# Minibinder variants against an RNA 2',3'-cyclic phosphodiesterase

A methionine on one of the target's strands lies beneath a cluster of aromatic and aliphatic binder side chains, in a site ringed by arginines. The target is an RNA 2',3'-cyclic phosphodiesterase from Rhodobacterales, and the binder is a three-helix minibinder of 63 residues. All structures and outcomes here are computed, and none has been confirmed by experiment.

Target sequence: MRAFVALELPEKLRHALQRMQAGLPGRHVSEENLHLTLAFLGDVDAGRLRDLHGVLSGLKLAAPFLRVTGCDVFEGRKPMLAFAALAPDPYLVAARRAVRQAARDAGIELRRERFRPHVTLSRFGRGIGARDEARLATCLGPVARIVEERAERFGLYRSQLRADGPIHELLACYAFA

Starting binder: MTEEEIRQRVLQLFKDYGFKYTDEKLNNMVANFKASIDEAKGPVSDEQFDELFLELIGHIGAQ

Predicted complex (target, then binder):
Amino acid sequence: MRAFVALELPEKLRHALQRMQAGLPGRHVSEENLHLTLAFLGDVDAGRLRDLHGVLSGLKLAAPFLRVTGCDVFEGRKPMLAFAALAPDPYLVAARRAVRQAARDAGIELRRERFRPHVTLSRFGRGIGARDEARLATCLGPVARIVEERAERFGLYRSQLRADGPIHELLACYAFA
Amino acid sequence: MTEEEIRQRVLQLFKDYGFKYTDEKLNNMVANFKASIDEAKGPVSDEQFDELFLELIGHIGAQ
Repeated sequence: MRAFVALELPEKLRHALQRMQAGLPGRHVSEENLHLTLAFLGDVDAGRLRDLHGVLSGLKLAAPFLRVTGCDVFEGRKPMLAFAALAPDPYLVAARRAVRQAARDAGIELRRERFRPHVTLSRFGRGIGARDEARLATCLGPVARIVEERAERFGLYRSQLRADGPIHELLACYAFA
Repeated sequence: MTEEEIRQRVLQLFKDYGFKYTDEKLNNMVANFKASIDEAKGPVSDEQFDELFLELIGHIGAQ
């Protein structure tokens, strides 16, 4: 089953992200699907996922401070998606590191990845027209007011491909200290 | 789909977006696609393939 570990976003942060979405073109990520990935695990068997759950349940992690700094796109000739960029809070970086180590302790092989904390807001598919590109451009850059919230929980999720795209199922939830 | 077919379609998507990638990033994407398609238990449409690509980019990030 395809699995990942992600932060549960606090309600006030989700609402602020939805306000940012309102200005963006494309298909908006639904409120329940807004997330910040700590570790993408890929295809993992049920035994290793159970072992990972055991390791994650024992973690004692300080709650990260979630600070949205701006709206951005990944580099390329055409934008693929827009995301909210978050500051690399030390507890957030530590949480990602601990989660990735927990996955390794459960026998899960992880690929090398740069940590660029973000929440996907909108997906553009094969592209957007000139009007939508201009609209996107007005949304990019630093936010005028920084939105800050403390994370409370993180979760182990399953991703399943459905007819209208991937869906996420929460398998287990874990509190920050 | 075969792993090679997936690889060629992912490569085409990277090129279409003008997205720079490493061999490691490509292999990572292909493996995740293979796993998702096998789990789907049926044909995967072009639209589903593209949505999965964008989901994976959103999880993993771009370099």

Each variant edits the running best, which at first is the starting binder.

## D16N, G18L, E24D and E55A

There is reason to expect that these edits make binding much weaker. Binder Asp16, Glu24 and Glu55 lose their salt bridges to target Arg126, Arg112 and Arg2, respectively, and Ala55 cannot keep the hydrogen bonds to target Ser159 and His168. Together, these losses likely outweigh the packing of the new Leu18 against target Arg77.

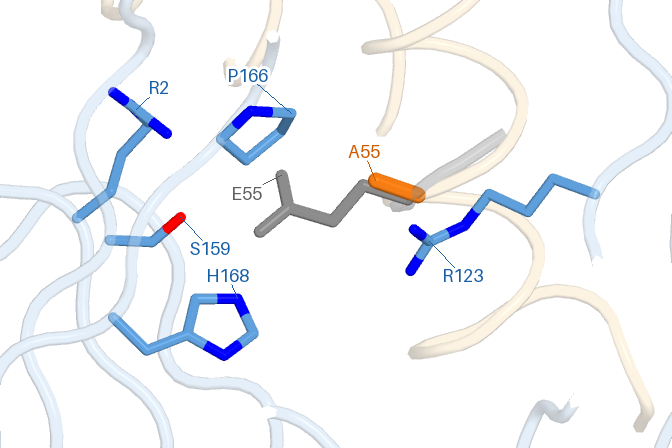
E55A beside target Arg2, Ser159 and His168, with the old side chain gray, the new one orange and target residues blue. In every panel, a dashed line is a polar contact in that particular model; the description keeps to bonds found in a majority of the models.

## N28E, N32I and G61M

Per the model, this set probably leaves recognition of the target intact. On binder helix 2, Glu28 adds a salt bridge to target Arg111, and Ile32 reaches target Arg2 and Gly42 as well as Phe40. Binder Met61 finds no lasting partner, and some packing is lost elsewhere. The edits are not kept.

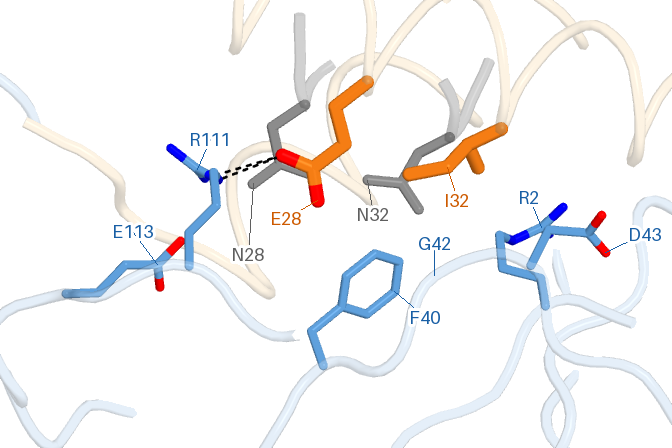
N32I and N28E with target Arg2, Phe40, Gly42 and Arg111.

## D16S, Y17N and E51Y

The binder with these edits is a weaker predicted hit than the running best. Its Ser16 gives up the links to target Arg77 and Arg126, while Asn17 lacks the tyrosine's contacts with target Lys78, Pro79 and Gly125. Binder Tyr51 trades a salt bridge with target Arg27 for packing. Any of these could contribute.

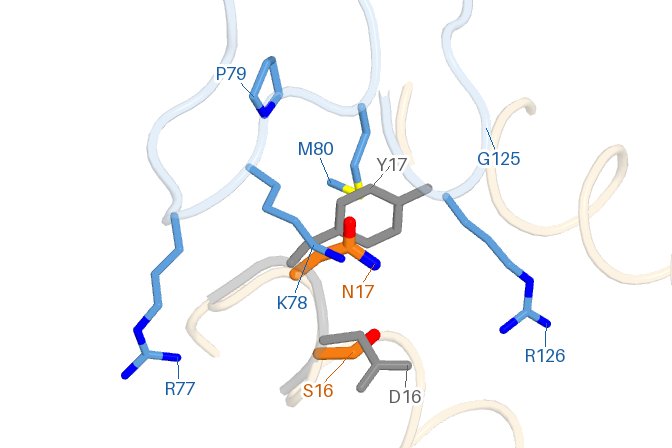
Y17N and D16S with target Arg77, Lys78, Met80 and Arg126.

## S36N

Built from the running best, the S36N variant is modelled as the weaker binder. Serine and asparagine at this helix 2 position both touch and hydrogen-bond to target Arg2, so the local contacts do not explain the drop. Elsewhere, binder Leu52 loses contact with target Leu161.

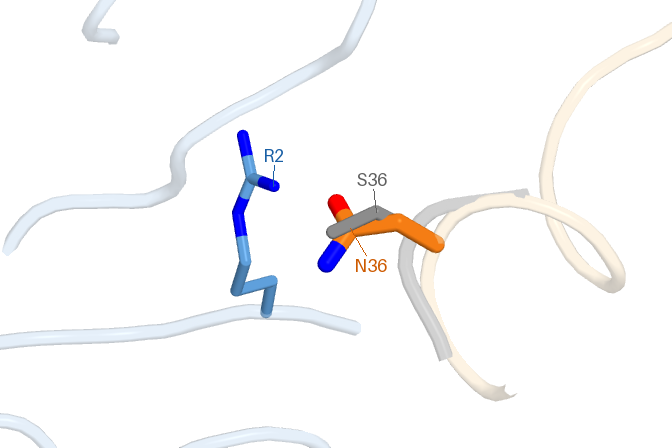
S36N next to target Arg2.

## D50E, L52S, E55F and I60V

These helix 3 edits can be expected to weaken binding. Binder Phe55 packs broadly but forfeits the salt bridge to target Arg2 and the hydrogen bonds to Ser159 and His168. The binder's smaller Ser52 and Val60 lose target Leu161 and Glu113, respectively, while its Glu50 still pairs with target Arg126. The new contacts apparently fail to repay those lost.

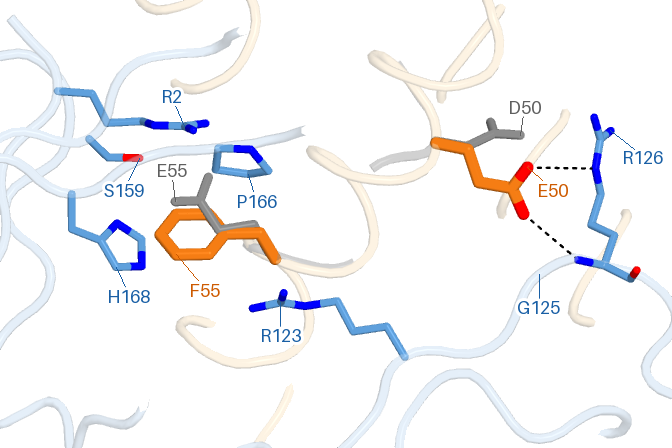
E55F and D50E with target Arg2, Arg126, Ser159 and His168.

## D16E, G18S, E24D and I57F

According to the model, this combination probably impairs recognition. Binder Glu16 and Asp24 keep their charges yet lose the salt bridges to target Arg126 and Arg112, which suggests that side-chain length matters for these pairs. Binder Phe57 meets target Phe74 and Met80 as isoleucine does, and the new Ser18 rests on target Arg77.

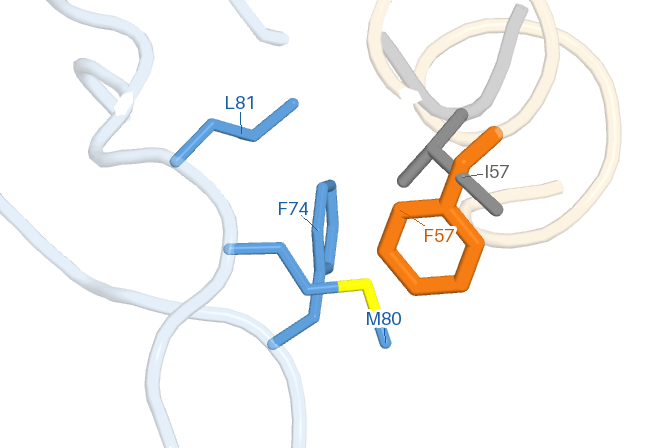
I57F with target Phe74, Met80 and Leu81.

## H59F

With H59F, the binder is predicted to be a stronger hit than the running best. This helix 3 position gives up a hydrogen bond to target Thr37 and contact with His35, and now packs against target Phe4, Thr37 and Phe40. A nonpolar ring plausibly suits the two aromatic neighbours. H59F is carried forward.

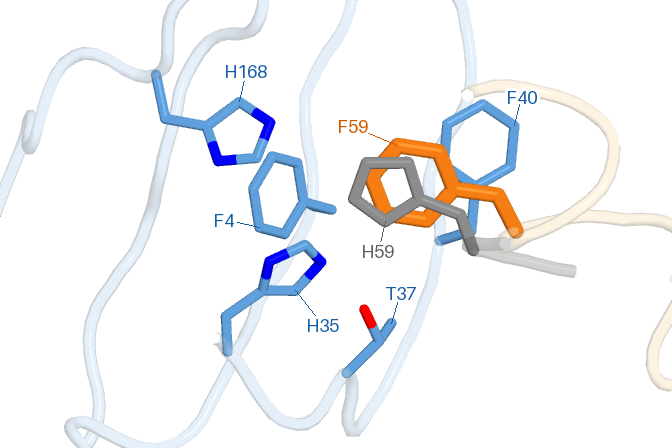
H59F among target Phe4, His35, Thr37 and Phe40.

## F59D

The F59D variant, built on that new running best, is computed to be much the weaker binder. Its Asp59 retains only target Phe40, losing Phe4 and Thr37. A short, charged side chain probably pays for shedding water here without gaining a hydrogen bond in return.

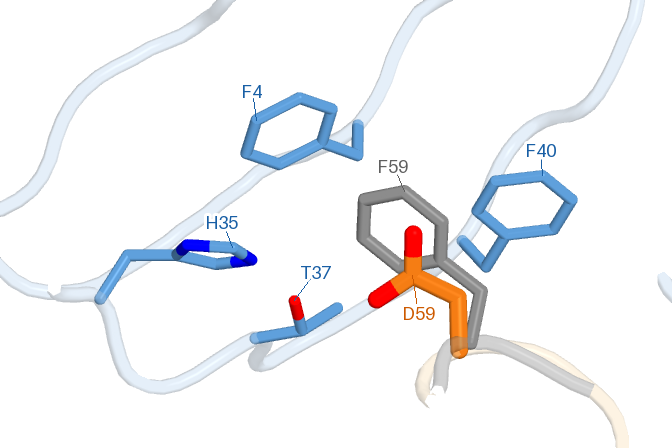
F59D among target Phe4, His35, Thr37 and Phe40.

## D16L, Y17D and F59M

There is reason to expect far weaker binding from these edits. Binder Leu16 loses its backbone hydrogen bond to target Arg77, as does neighbouring binder Lys15. The new Asp17 holds target Arg77 and Met80 but lets go of Lys78, Pro79, Phe124 and Gly125. Binder Met59 misses target Thr37. Loosening the end of helix 1 is a plausible cause, though no edit is isolated.

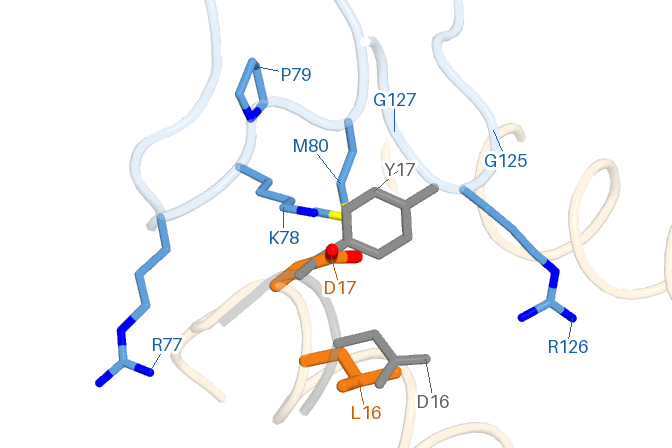
Y17D and D16L with target Arg77, Lys78, Pro79 and Met80.

## E55H

Per the model, E55H probably leaves recognition about as it is. Binder His55 exchanges polar links to target Arg2, Ser159 and His168 for a hydrogen bond to target Arg123. Meanwhile, binder Glu39 picks up a salt bridge with target Arg2, which may compensate. The running best keeps Glu55.

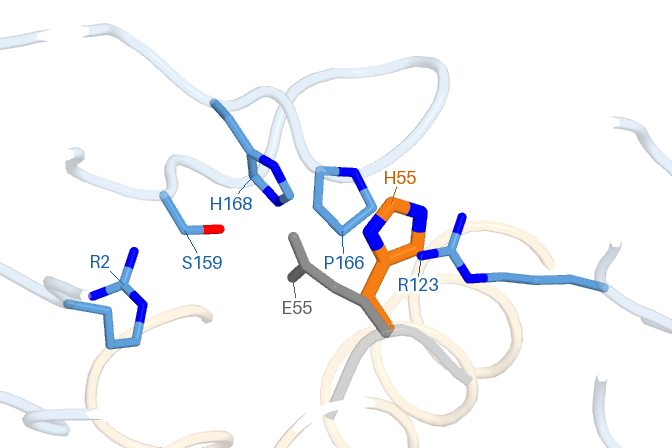
E55H with target Arg2, Arg123, Ser159 and His168.

## N28D, F59E and A62I

The binder carrying these edits is a stronger predicted hit, and all three are carried forward. Its Asp28 forms a salt bridge with target Arg111, and its Ile62 extends beyond target Phe74 to Phe83, Arg116 and His118. Binder Glu59 hydrogen-bonds to target His35 and Thr37, presumably because it has the reach that aspartate lacks. The gain cannot be assigned to any one edit.

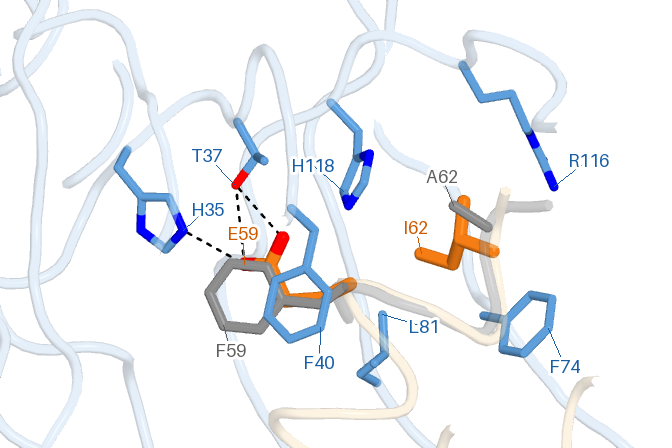
F59E and A62I with target His35, Thr37, Phe74 and His118.

## F19V

Made from the running best, the F19V variant is modelled as neither stronger nor weaker. Valine in this binder loop still touches target Phe74 and Met80, so a smaller hydrophobic group seems sufficient. Nearby, binder Tyr17 shifts its contacts from target Lys78 toward Gly125 and Arg126. The running best is unchanged.

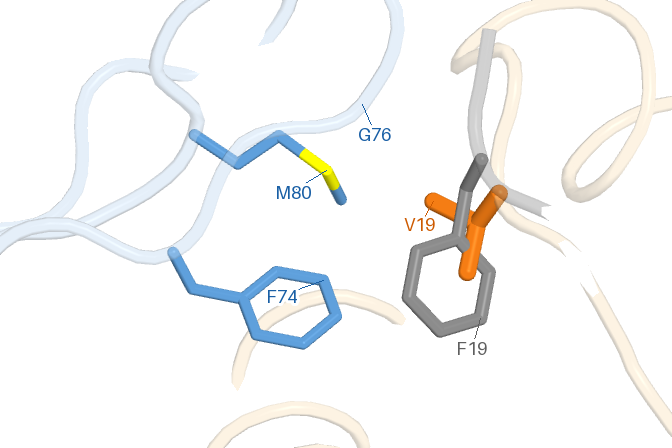
F19V with target Phe74, Gly76 and Met80.

## G61F

G61F can be expected to strengthen binding. Glycine at the end of binder helix 3 only grazes target Phe74, whereas phenylalanine packs against it. The earlier methionine here makes no lasting contact, so ring-to-ring packing may be what helps, although that variant differs elsewhere too. G61F joins the running best.

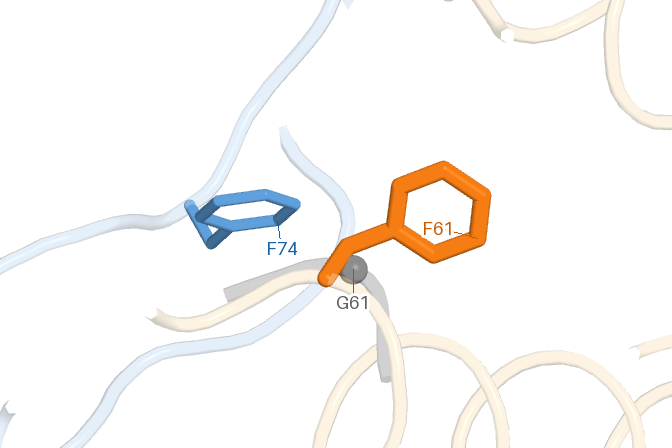
G61F next to target Phe74.

## L54W

The model indicates that L54W probably impairs recognition. On binder helix 3, Trp54 keeps target Met80 and Arg123 but touches Gly125 in place of Phe124. Binder Tyr17 and Gly18 lose backbone hydrogen bonds to target Lys78 and Arg77, suggesting that the bulky ring disturbs its neighbours. The binder keeps Leu54.

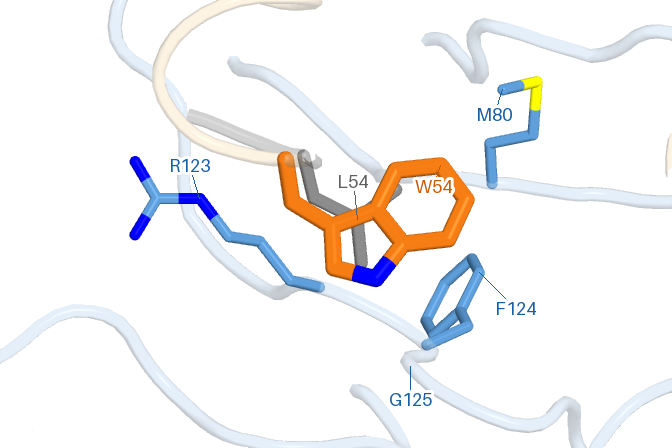
L54W with target Met80, Arg123, Phe124 and Gly125.

## R9V, F19V, A31S and S36V

With these edits, the binder is a stronger computed hit than the running best, and all four are kept. Its Val36 gives up a hydrogen bond to target Arg2 and packs against Arg2 and Leu161. Binder Val19, about neutral when tried alone, holds target Phe74 and Met80 but loses Glu75 and Gly76. Binder positions 9 and 31 make no stable target contact before or after. The new packing is a possible explanation, but it is not tested separately.

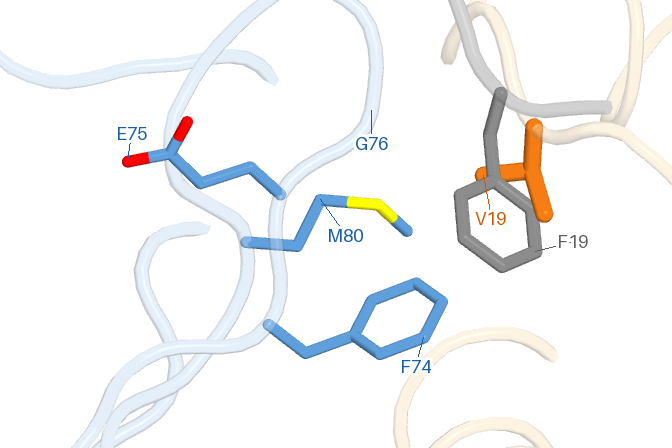
F19V with target Phe74, Glu75, Gly76 and Met80.

## G58A

The G58A variant is predicted to bind neither more strongly nor more weakly than the running best. This helix 3 position hydrogen-bonds to target His118 through its backbone either way, and the added methyl group seems merely tolerated. The edit is not kept.

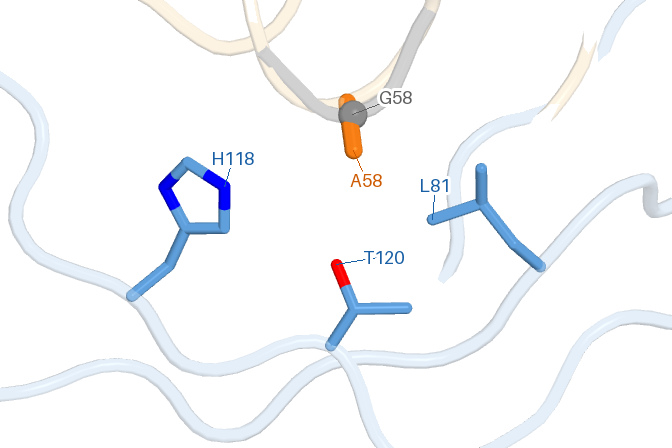
G58A with target Leu81, His118 and Thr120.

## The combined edits

The overall best carries R9V, F19V, N28D, A31S, S36V, H59E, G61F and A62I, and is predicted to bind far more strongly than the starting binder.

Final binder: MTEEEIRQVVLQLFKDYGVKYTDEKLNDMVSNFKAVIDEAKGPVSDEQFDELFLELIGEIFIQ

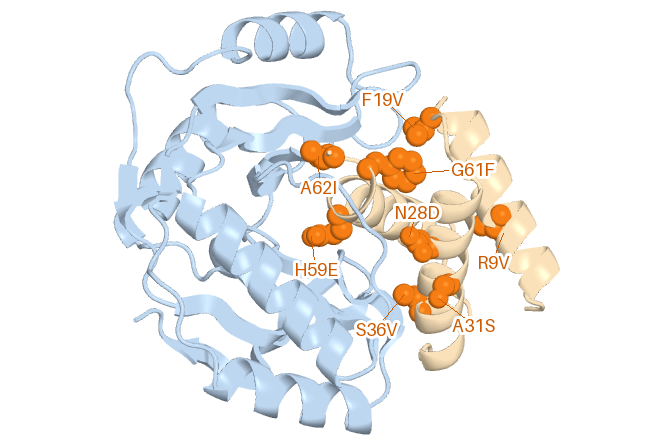
The final complex, with the target pale blue, the binder pale orange and side chains that differ from the start as orange spheres.

## What this target wants from a binder

The predictions favor a hydrophobic centre with an acidic rim. Binder Val19, Phe53, Leu54, Ile57, Phe61 and Ile62 cover the patch around target Phe74 and Met80, with the clearest evidence for a ring at position 61. Around them, binder Asp16, Asp28, Glu39, Asp50, Glu51 and Glu55 pair with target arginines, although histidine is tolerated at 55.

Binder position 59 appears to need either a phenylalanine that packs against target Phe4 and Phe40 or a glutamate that reaches target His35 and Thr37. At binder position 36, the best design has a compact, nonpolar valine. Binder Asp16 and Tyr17 seem worth preserving, since every variant that alters them fares worse, though always alongside other edits.

The predictions disfavor aspartate at binder position 59, tryptophan at 54, asparagine at 36, and combinations that strip salt bridges from the rim.